Designing a minibinder against the bacterial septation protein SpoVG

The target, SpoVG, has the sequence: MQVTEVRITLRDEPKLKAFANITFDDSFVIRGLKIINGQKGFFVSMPSRKRIDGSFQDIVHPVSVDLRKHIEDKVLEAFDRKMKEII

The starting design is a helical minibinder of 88 residues: SERREIQRVVMGASVSVVRELARFVAKYGLSVEELRREAGKLSGRARRVLERFLRLAEKYGSDDFIDNLLVVLFGYLDAAAEEAAANQ

The two are predicted to dock like this:
Amino acid sequence: MQVTEVRITLRDEPKLKAFANITFDDSFVIRGLKIINGQKGFFVSMPSRKRIDGSFQDIVHPVSVDLRKHIEDKVLEAFDRKMKEII
Amino acid sequence: SERREIQRVVMGASVSVVRELARFVAKYGLSVEELRREAGKLSGRARRVLERFLRLAEKYGSDDFIDNLLVVLFGYLDAAAEEAAANQ
Repeated sequence: MQVTEVRITLRDEPKLKAFANITFDDSFVIRGLKIINGQKGFFVSMPSRKRIDGSFQDIVHPVSVDLRKHIEDKVLEAFDRKMKEII
Repeated sequence: SERREIQRVVMGASVSVVRELARFVAKYGLSVEELRREAGKLSGRARRVLERFLRLAEKYGSDDFIDNLLVVLFGYLDAAAEEAAANQ
């Protein structure tokens, strides 16, 4: 299961830097990942939705360490490229 | 978890309060102490919510508290924006 496309939408904000949509194997899209400027560097957070009980939780998440790292690496690579395009 | 505790705090807050808090934390969120110092800049409703966050920060003492706060606030606003778009 491989990320085959990342689409970055930049934000002009100090902490929420971008949204990302990712495509797996040219076949399955997850929308609404966030790139956050954290205290330890940029990191990726999963899309969330409001539940019936009023809480909100991630609607998707990787269940393996390898997939989590793969998603983060690909998204942050694409974010870095996008940022360099506008400098 | 710390993130779930933060979620419980925001669960009863309005979108406008959460939006105010997200902007505030983005501006002053270098440290928990700076958030505390600048709390007077918030509306009364947002300040009361911040005070609950500050009590959680004191209890857990996590190096990740500010980042977890941002994740929760942005997740809330993301969910709210999706709901508004679906209703249009």

All structures and binding effects described here come from computation, not from measurement at the bench.

The binder lays helix 5 across the target's strands and adjoining loops. Along this helix, D64, D78 and E82 form salt bridges with target K40, K34 and R49, while V71 meets target F43 and F74 lies among target K15, L16, K34 and I36. Binder Q7, V10, V72 and Y76 surround target F56, and A26 on helix 2 touches target K15. Each design below mutates the current lead, initially this starting design.

1. V72A/E83Y alters helix 5, where V72 rests against target F56 and E83 only grazes target K50. For binding to the target, the pair is predicted to be detrimental. No reliable bound structure emerges. Alanine may leave a gap beside the aromatic ring, but tyrosine's effect cannot be separated from it.

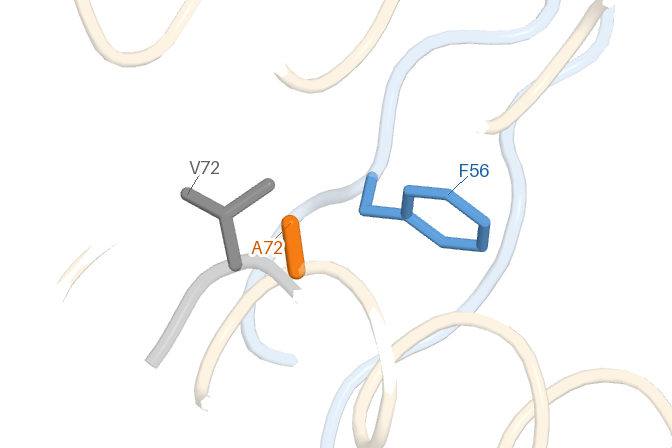
V72A beside target F56, with the old side chain in gray, the new one in orange and target residues in blue. Here and below, any dashes link polar atoms that lie close in one sampled model; the description keeps to bonds found in a majority of the models.

2. Q7D/A26G changes Q7 on helix 1, which touches target F56 and hydrogen bonds to its backbone, and A26, which touches target K15. The variant behaves in the model as a compromised binder, with an uncertain placement. Aspartate is shorter than glutamine and lacks its amide donor, while glycine tends to destabilize helices; either could contribute.

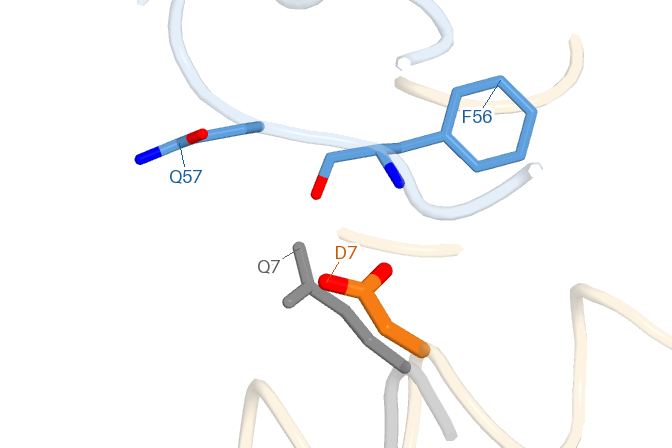
Q7D near target F56 and Q57.

3. I66M/D67S replaces neighbors on helix 5. I66 contacts target Q39, and D67 lies against target G38 and F43 while hydrogen bonding to the Q39 backbone. Interaction with the target is expected to be strongly disfavored. The model finds no dependable arrangement. Serine may be too short to keep the hydrogen bond, although methionine could share the responsibility.

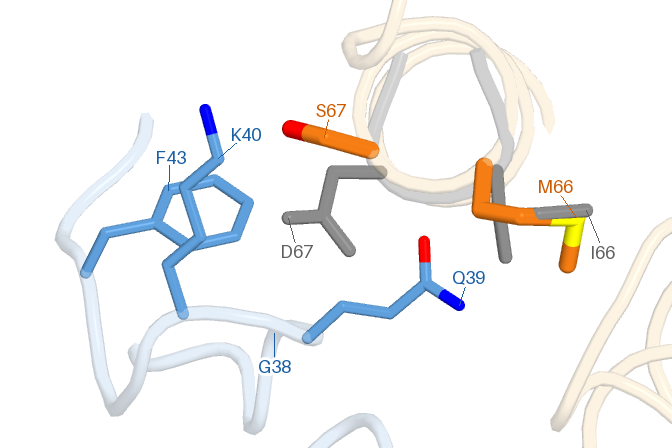
I66M/D67S laid onto the earlier design's pose, near target G38, Q39, K40 and F43.

4. V72S/A79I changes the valine against target F56 and an alanine on helix 5 that sits against target R49 and K50. Predicted recognition of the target is poorer than in the current lead, and the binding geometry is unresolved. Serine offers F56 little nonpolar surface, and branched isoleucine may crowd a site that accommodates alanine.

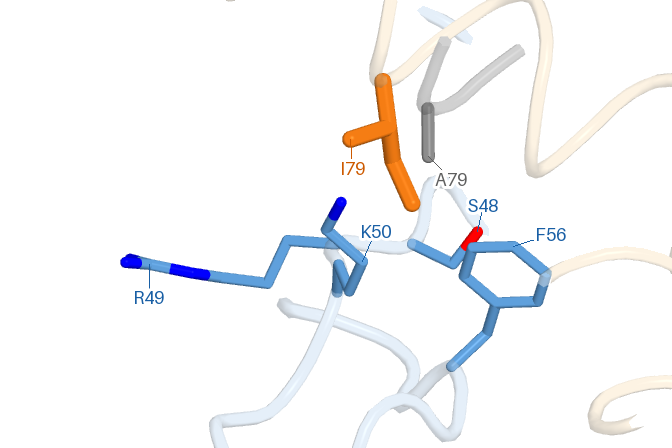
A79I among target S48, R49, K50 and F56.

5. M11Q/A26V replaces M11 on helix 1, which lies over target G54 and S55, and the alanine beside target K15. Relative to the current lead, the pair seems in the model to disfavor complex formation. Without a trustworthy structure, the cause is open: glutamine is more polar than methionine, and valine suits a helix less well than alanine.

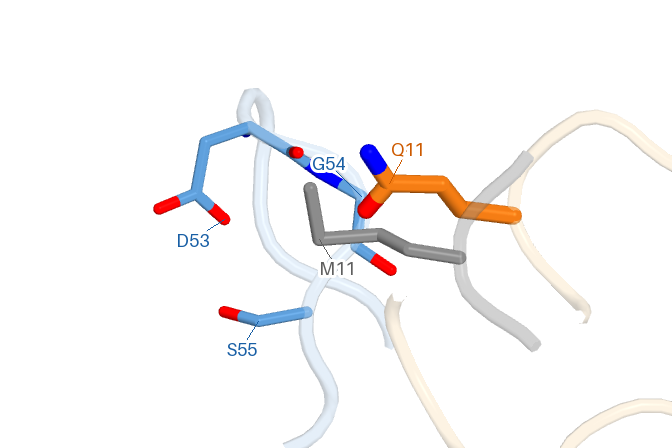
M11Q near target D53, G54 and S55.

6. E83Q removes the charge from the glutamate that brushes target K50. Predicted binding deteriorates versus the current lead, and the complex is no longer well defined. Because this single mutation nearly preserves shape, it suggests that the negative charge matters despite the slight contact. The earlier E83Y also removed that charge.

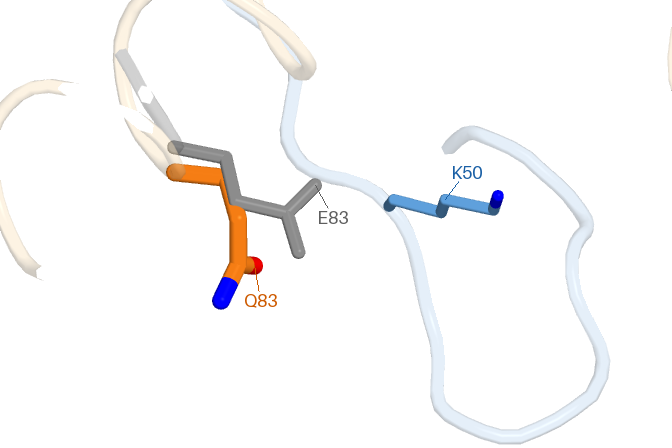
E83Q beside target K50.

7. V17E/A26L alters helix 2 at V17, which has no lasting contact with the target, and at A26, beside target K15. The combination is computed to be detrimental to binding, and yields no reliable placement. Glutamate might disturb the binder's own fold, or leucine might fit poorly against the target loop.

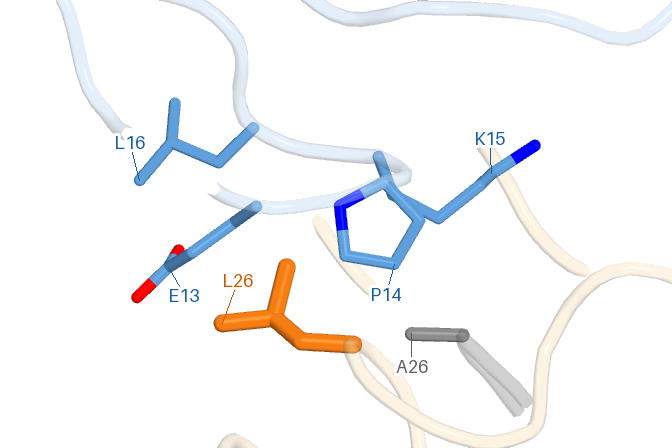
A26L near target E13, P14, K15 and L16.

8. A26Q/I66V changes the same alanine together with the isoleucine that touches target Q39. The variant is predicted to be an improved binder and becomes the current lead. Q26 hydrogen bonds to target E13 and the backbone of K15 and L16, and lies against P14 and K15. V66 makes no persistent contact, and binder F74 loses touch with target K15. Glutamine's long polar side chain plausibly suits the loop's exposed backbone, though both mutations are carried forward and neither is tested alone here.

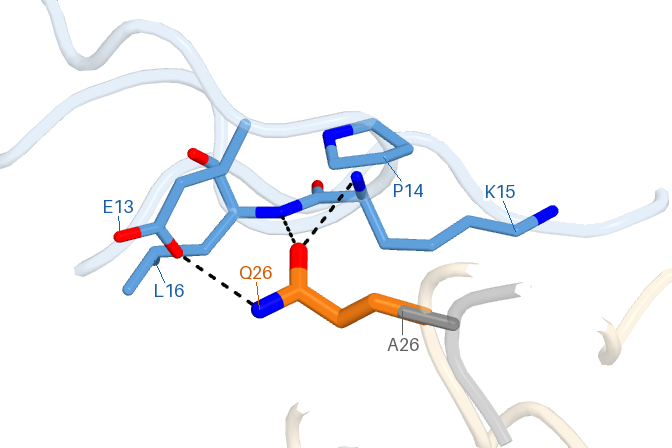
A26Q beside target E13, P14, K15 and L16.

9. S16E/D78F replaces S16 on helix 2, which has no steady target contact, and D78, which touches target K34 and forms a salt bridge with it. Under this variant, the modelled interaction is disfavored. E16 remains uninvolved, F78 rests on target G32 and P47, and binder E82 no longer lies against target R49. The new nonpolar contacts probably fail to repay the lost charge pair.

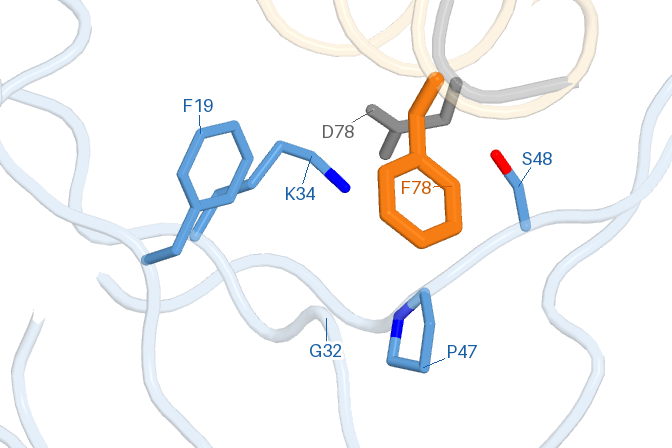
D78F among target F19, G32, K34, P47 and S48.

10. D64E/L70Q changes two helix 5 residues: D64, paired with target K40, and L70, resting on target K15. Predicted recognition is far poorer than in the current lead, with no credible bound arrangement. Glutamate keeps the charge but shifts its position, while glutamine offers less nonpolar surface to the lysine's hydrocarbon chain. Either might be costly.

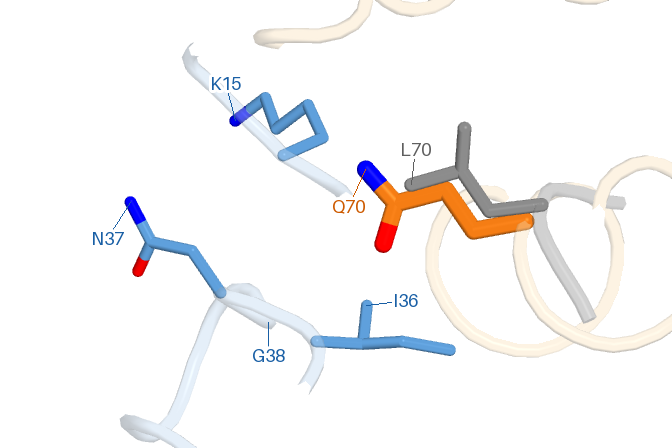
L70Q near target K15, I36, N37 and G38.

11. V72I/E82R changes the valine against target F56 and the glutamate that forms a salt bridge with target R49. In the model, the pair seems to favor complex formation, and both mutations enter the current lead. I72 keeps the F56 contact, while R82 hydrogen bonds to the backbone of target S48 and touches I59. Binder D78 also gains a bond to that backbone, Q7 reaches target S55, and F74 regains target K15. Fuller packing and arginine's long reach may together outweigh the lost salt bridge.

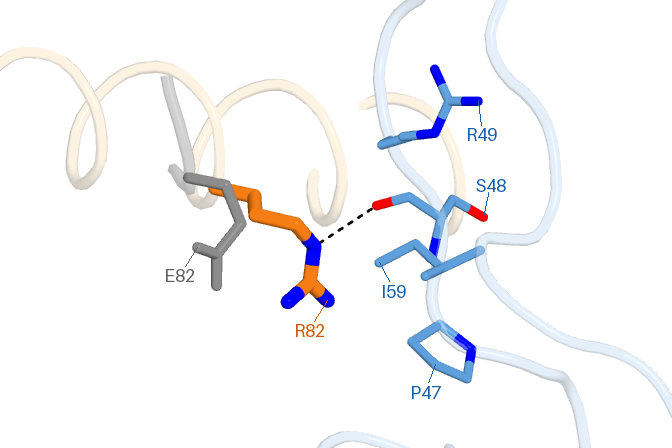
E82R near target P47, S48, R49 and I59.

12. L70V shortens the leucine that rests on target K15. Computed binding deteriorates versus the current lead. V70 touches target K15 and I36, binder Q26 gains packing against target E13, and the backbone of binder G29 bonds to K15. However, binder F74 loses its contacts with K15 and I36, suggesting that leucine helps keep this ring seated.

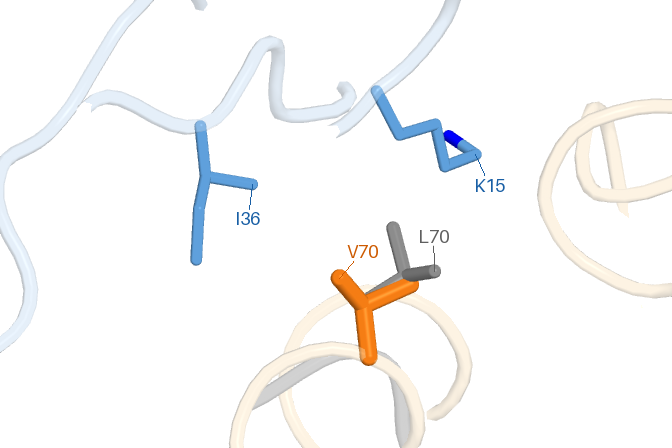
L70V beside target K15 and I36.

13. Q26N shortens the glutamine that engages target E13 through L16 by one methylene group. For binding, the mutation is predicted to be highly detrimental. N26 still bonds to target E13 and the K15 backbone and touches K15, and binder G29 gains a backbone bond to K15. The P14 contact and the L16 backbone bond disappear. An amide alone therefore seems insufficient; it apparently needs glutamine's reach.

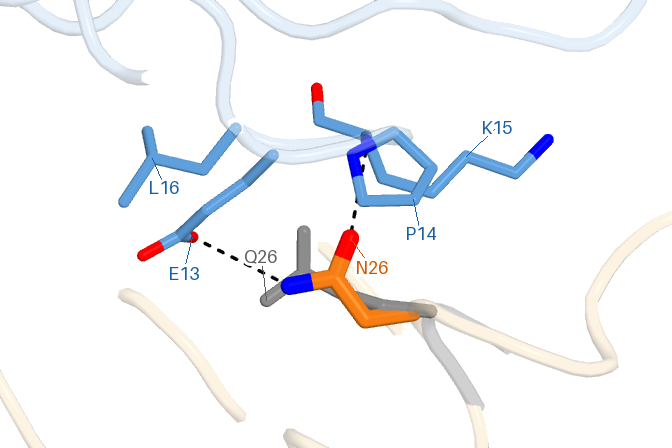
Q26N beside target E13, P14, K15 and L16.

14. Q7F/D78Y puts aromatic rings at two polar positions. Q7 touches target S55 and F56 and bonds to the F56 backbone, while D78 pairs with target K34 and bonds to the S48 backbone. The variant behaves in the model as a severely compromised binder whose position is uncertain. Phenylalanine's side chain cannot form Q7's hydrogen bond, and tyrosine lacks the charge of D78, so both are plausible causes.

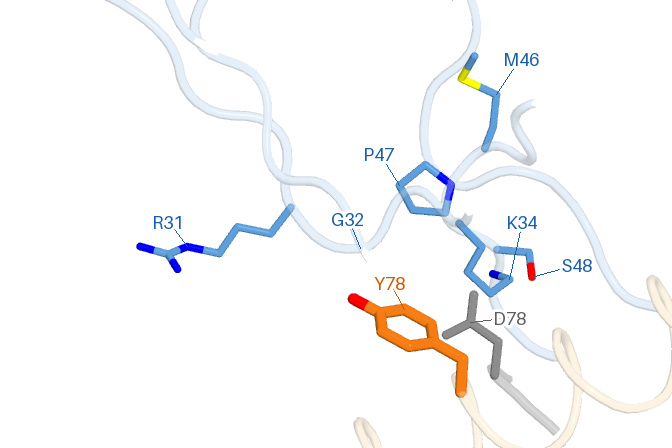
D78Y among target R31, G32, K34, M46, P47 and S48.

15. I72A/F74Y changes the isoleucine against target F56 and the ring lying among target K15, L16, K34 and I36. Interaction is expected to be strongly disfavored, and no convincing complex results. Every design with a smaller residue at position 72 has fared worse, though always alongside another mutation. Here, tyrosine's hydroxyl may also fit poorly in a close, largely nonpolar site.

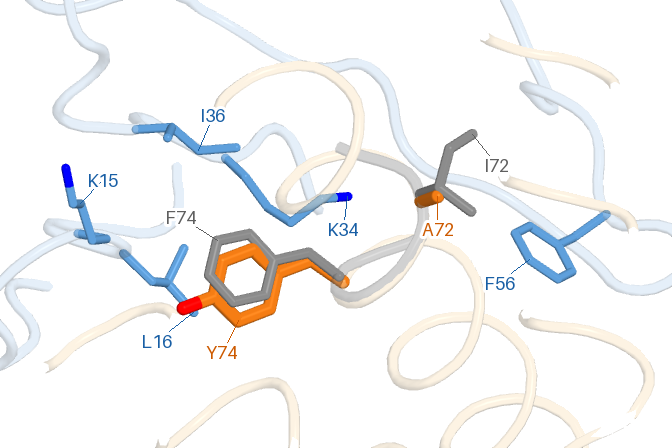
I72A/F74Y near target K15, L16, K34, I36 and F56.

16. Q26A/R82E restores two starting residues, replacing the glutamine that engages target E13 through L16 and the arginine that reaches target S48 and I59. Predicted recognition is much poorer than in the current lead, and the binding mode is unresolved. The retained V66 and I72 appear insufficient by themselves, implying that Q26, R82 or both matter.

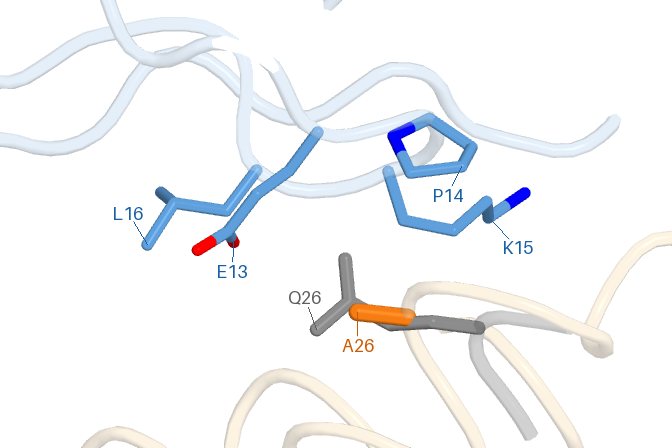
Q26A near target E13, P14, K15 and L16.

17. I6L changes a helix 1 residue with no sustained target contact. Relative to the current lead, it is predicted to favor complex formation and is kept. L6 also stays clear of the target, so the contacts do not explain the gain. Leucine's greater helix propensity might steady the neighboring Q7.

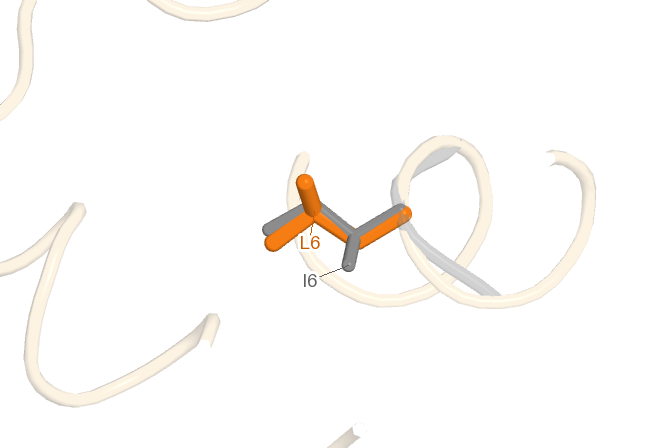
I6L, with no target residue close enough to be drawn.

The best design overall carries I6L/A26Q/I66V/V72I/E82R: SERRELQRVVMGASVSVVRELARFVQKYGLSVEELRREAGKLSGRARRVLERFLRLAEKYGSDDFVDNLLVILFGYLDAAAREAAANQ

Its predicted binding is far better than that of the starting design, and its interface is modelled with confidence. In this complex, binder E83 forms a salt bridge with target K50.

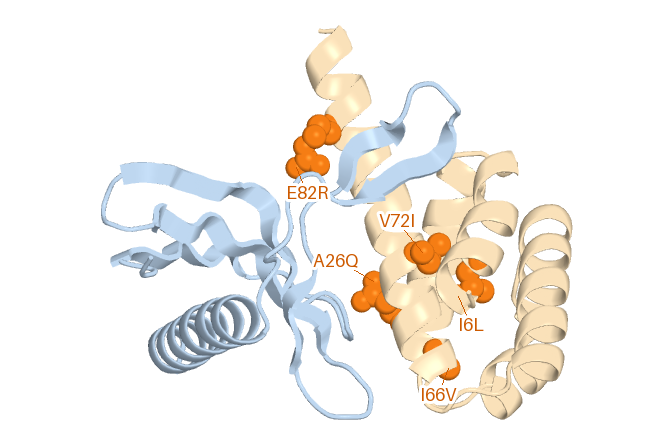
The final complex, with the target in pale blue, the binder in pale orange and side chains that differ from the start as orange spheres.

For SpoVG, the predictions favor a binder that combines fitted nonpolar packing with hydrogen bonds to exposed target backbone. Helix 5 carries most of the interface, with I72 against target F56, V71 against F43, L70 against K15, F74 among K15, L16, K34 and I36, and a small A79 beside S48 through K50. Binder V10, M11 and Y76 complete the packing around target G54 through F56. Glutamine at position 26 spans the target's E13 to L16 loop, while Q7, D67 and R82 bond to the backbone of target F56, Q39 and S48. Acidic side chains at 64, 78 and 83 meet target K40, K34 and K50.

The single mutations argue most directly for leucine at 6 and against shortening Q26, exchanging L70 for valine or neutralizing E83. The paired mutations suggest, less certainly, avoiding small residues at 72, aromatic rings at 78, and replacements for Q7, D67 or F74.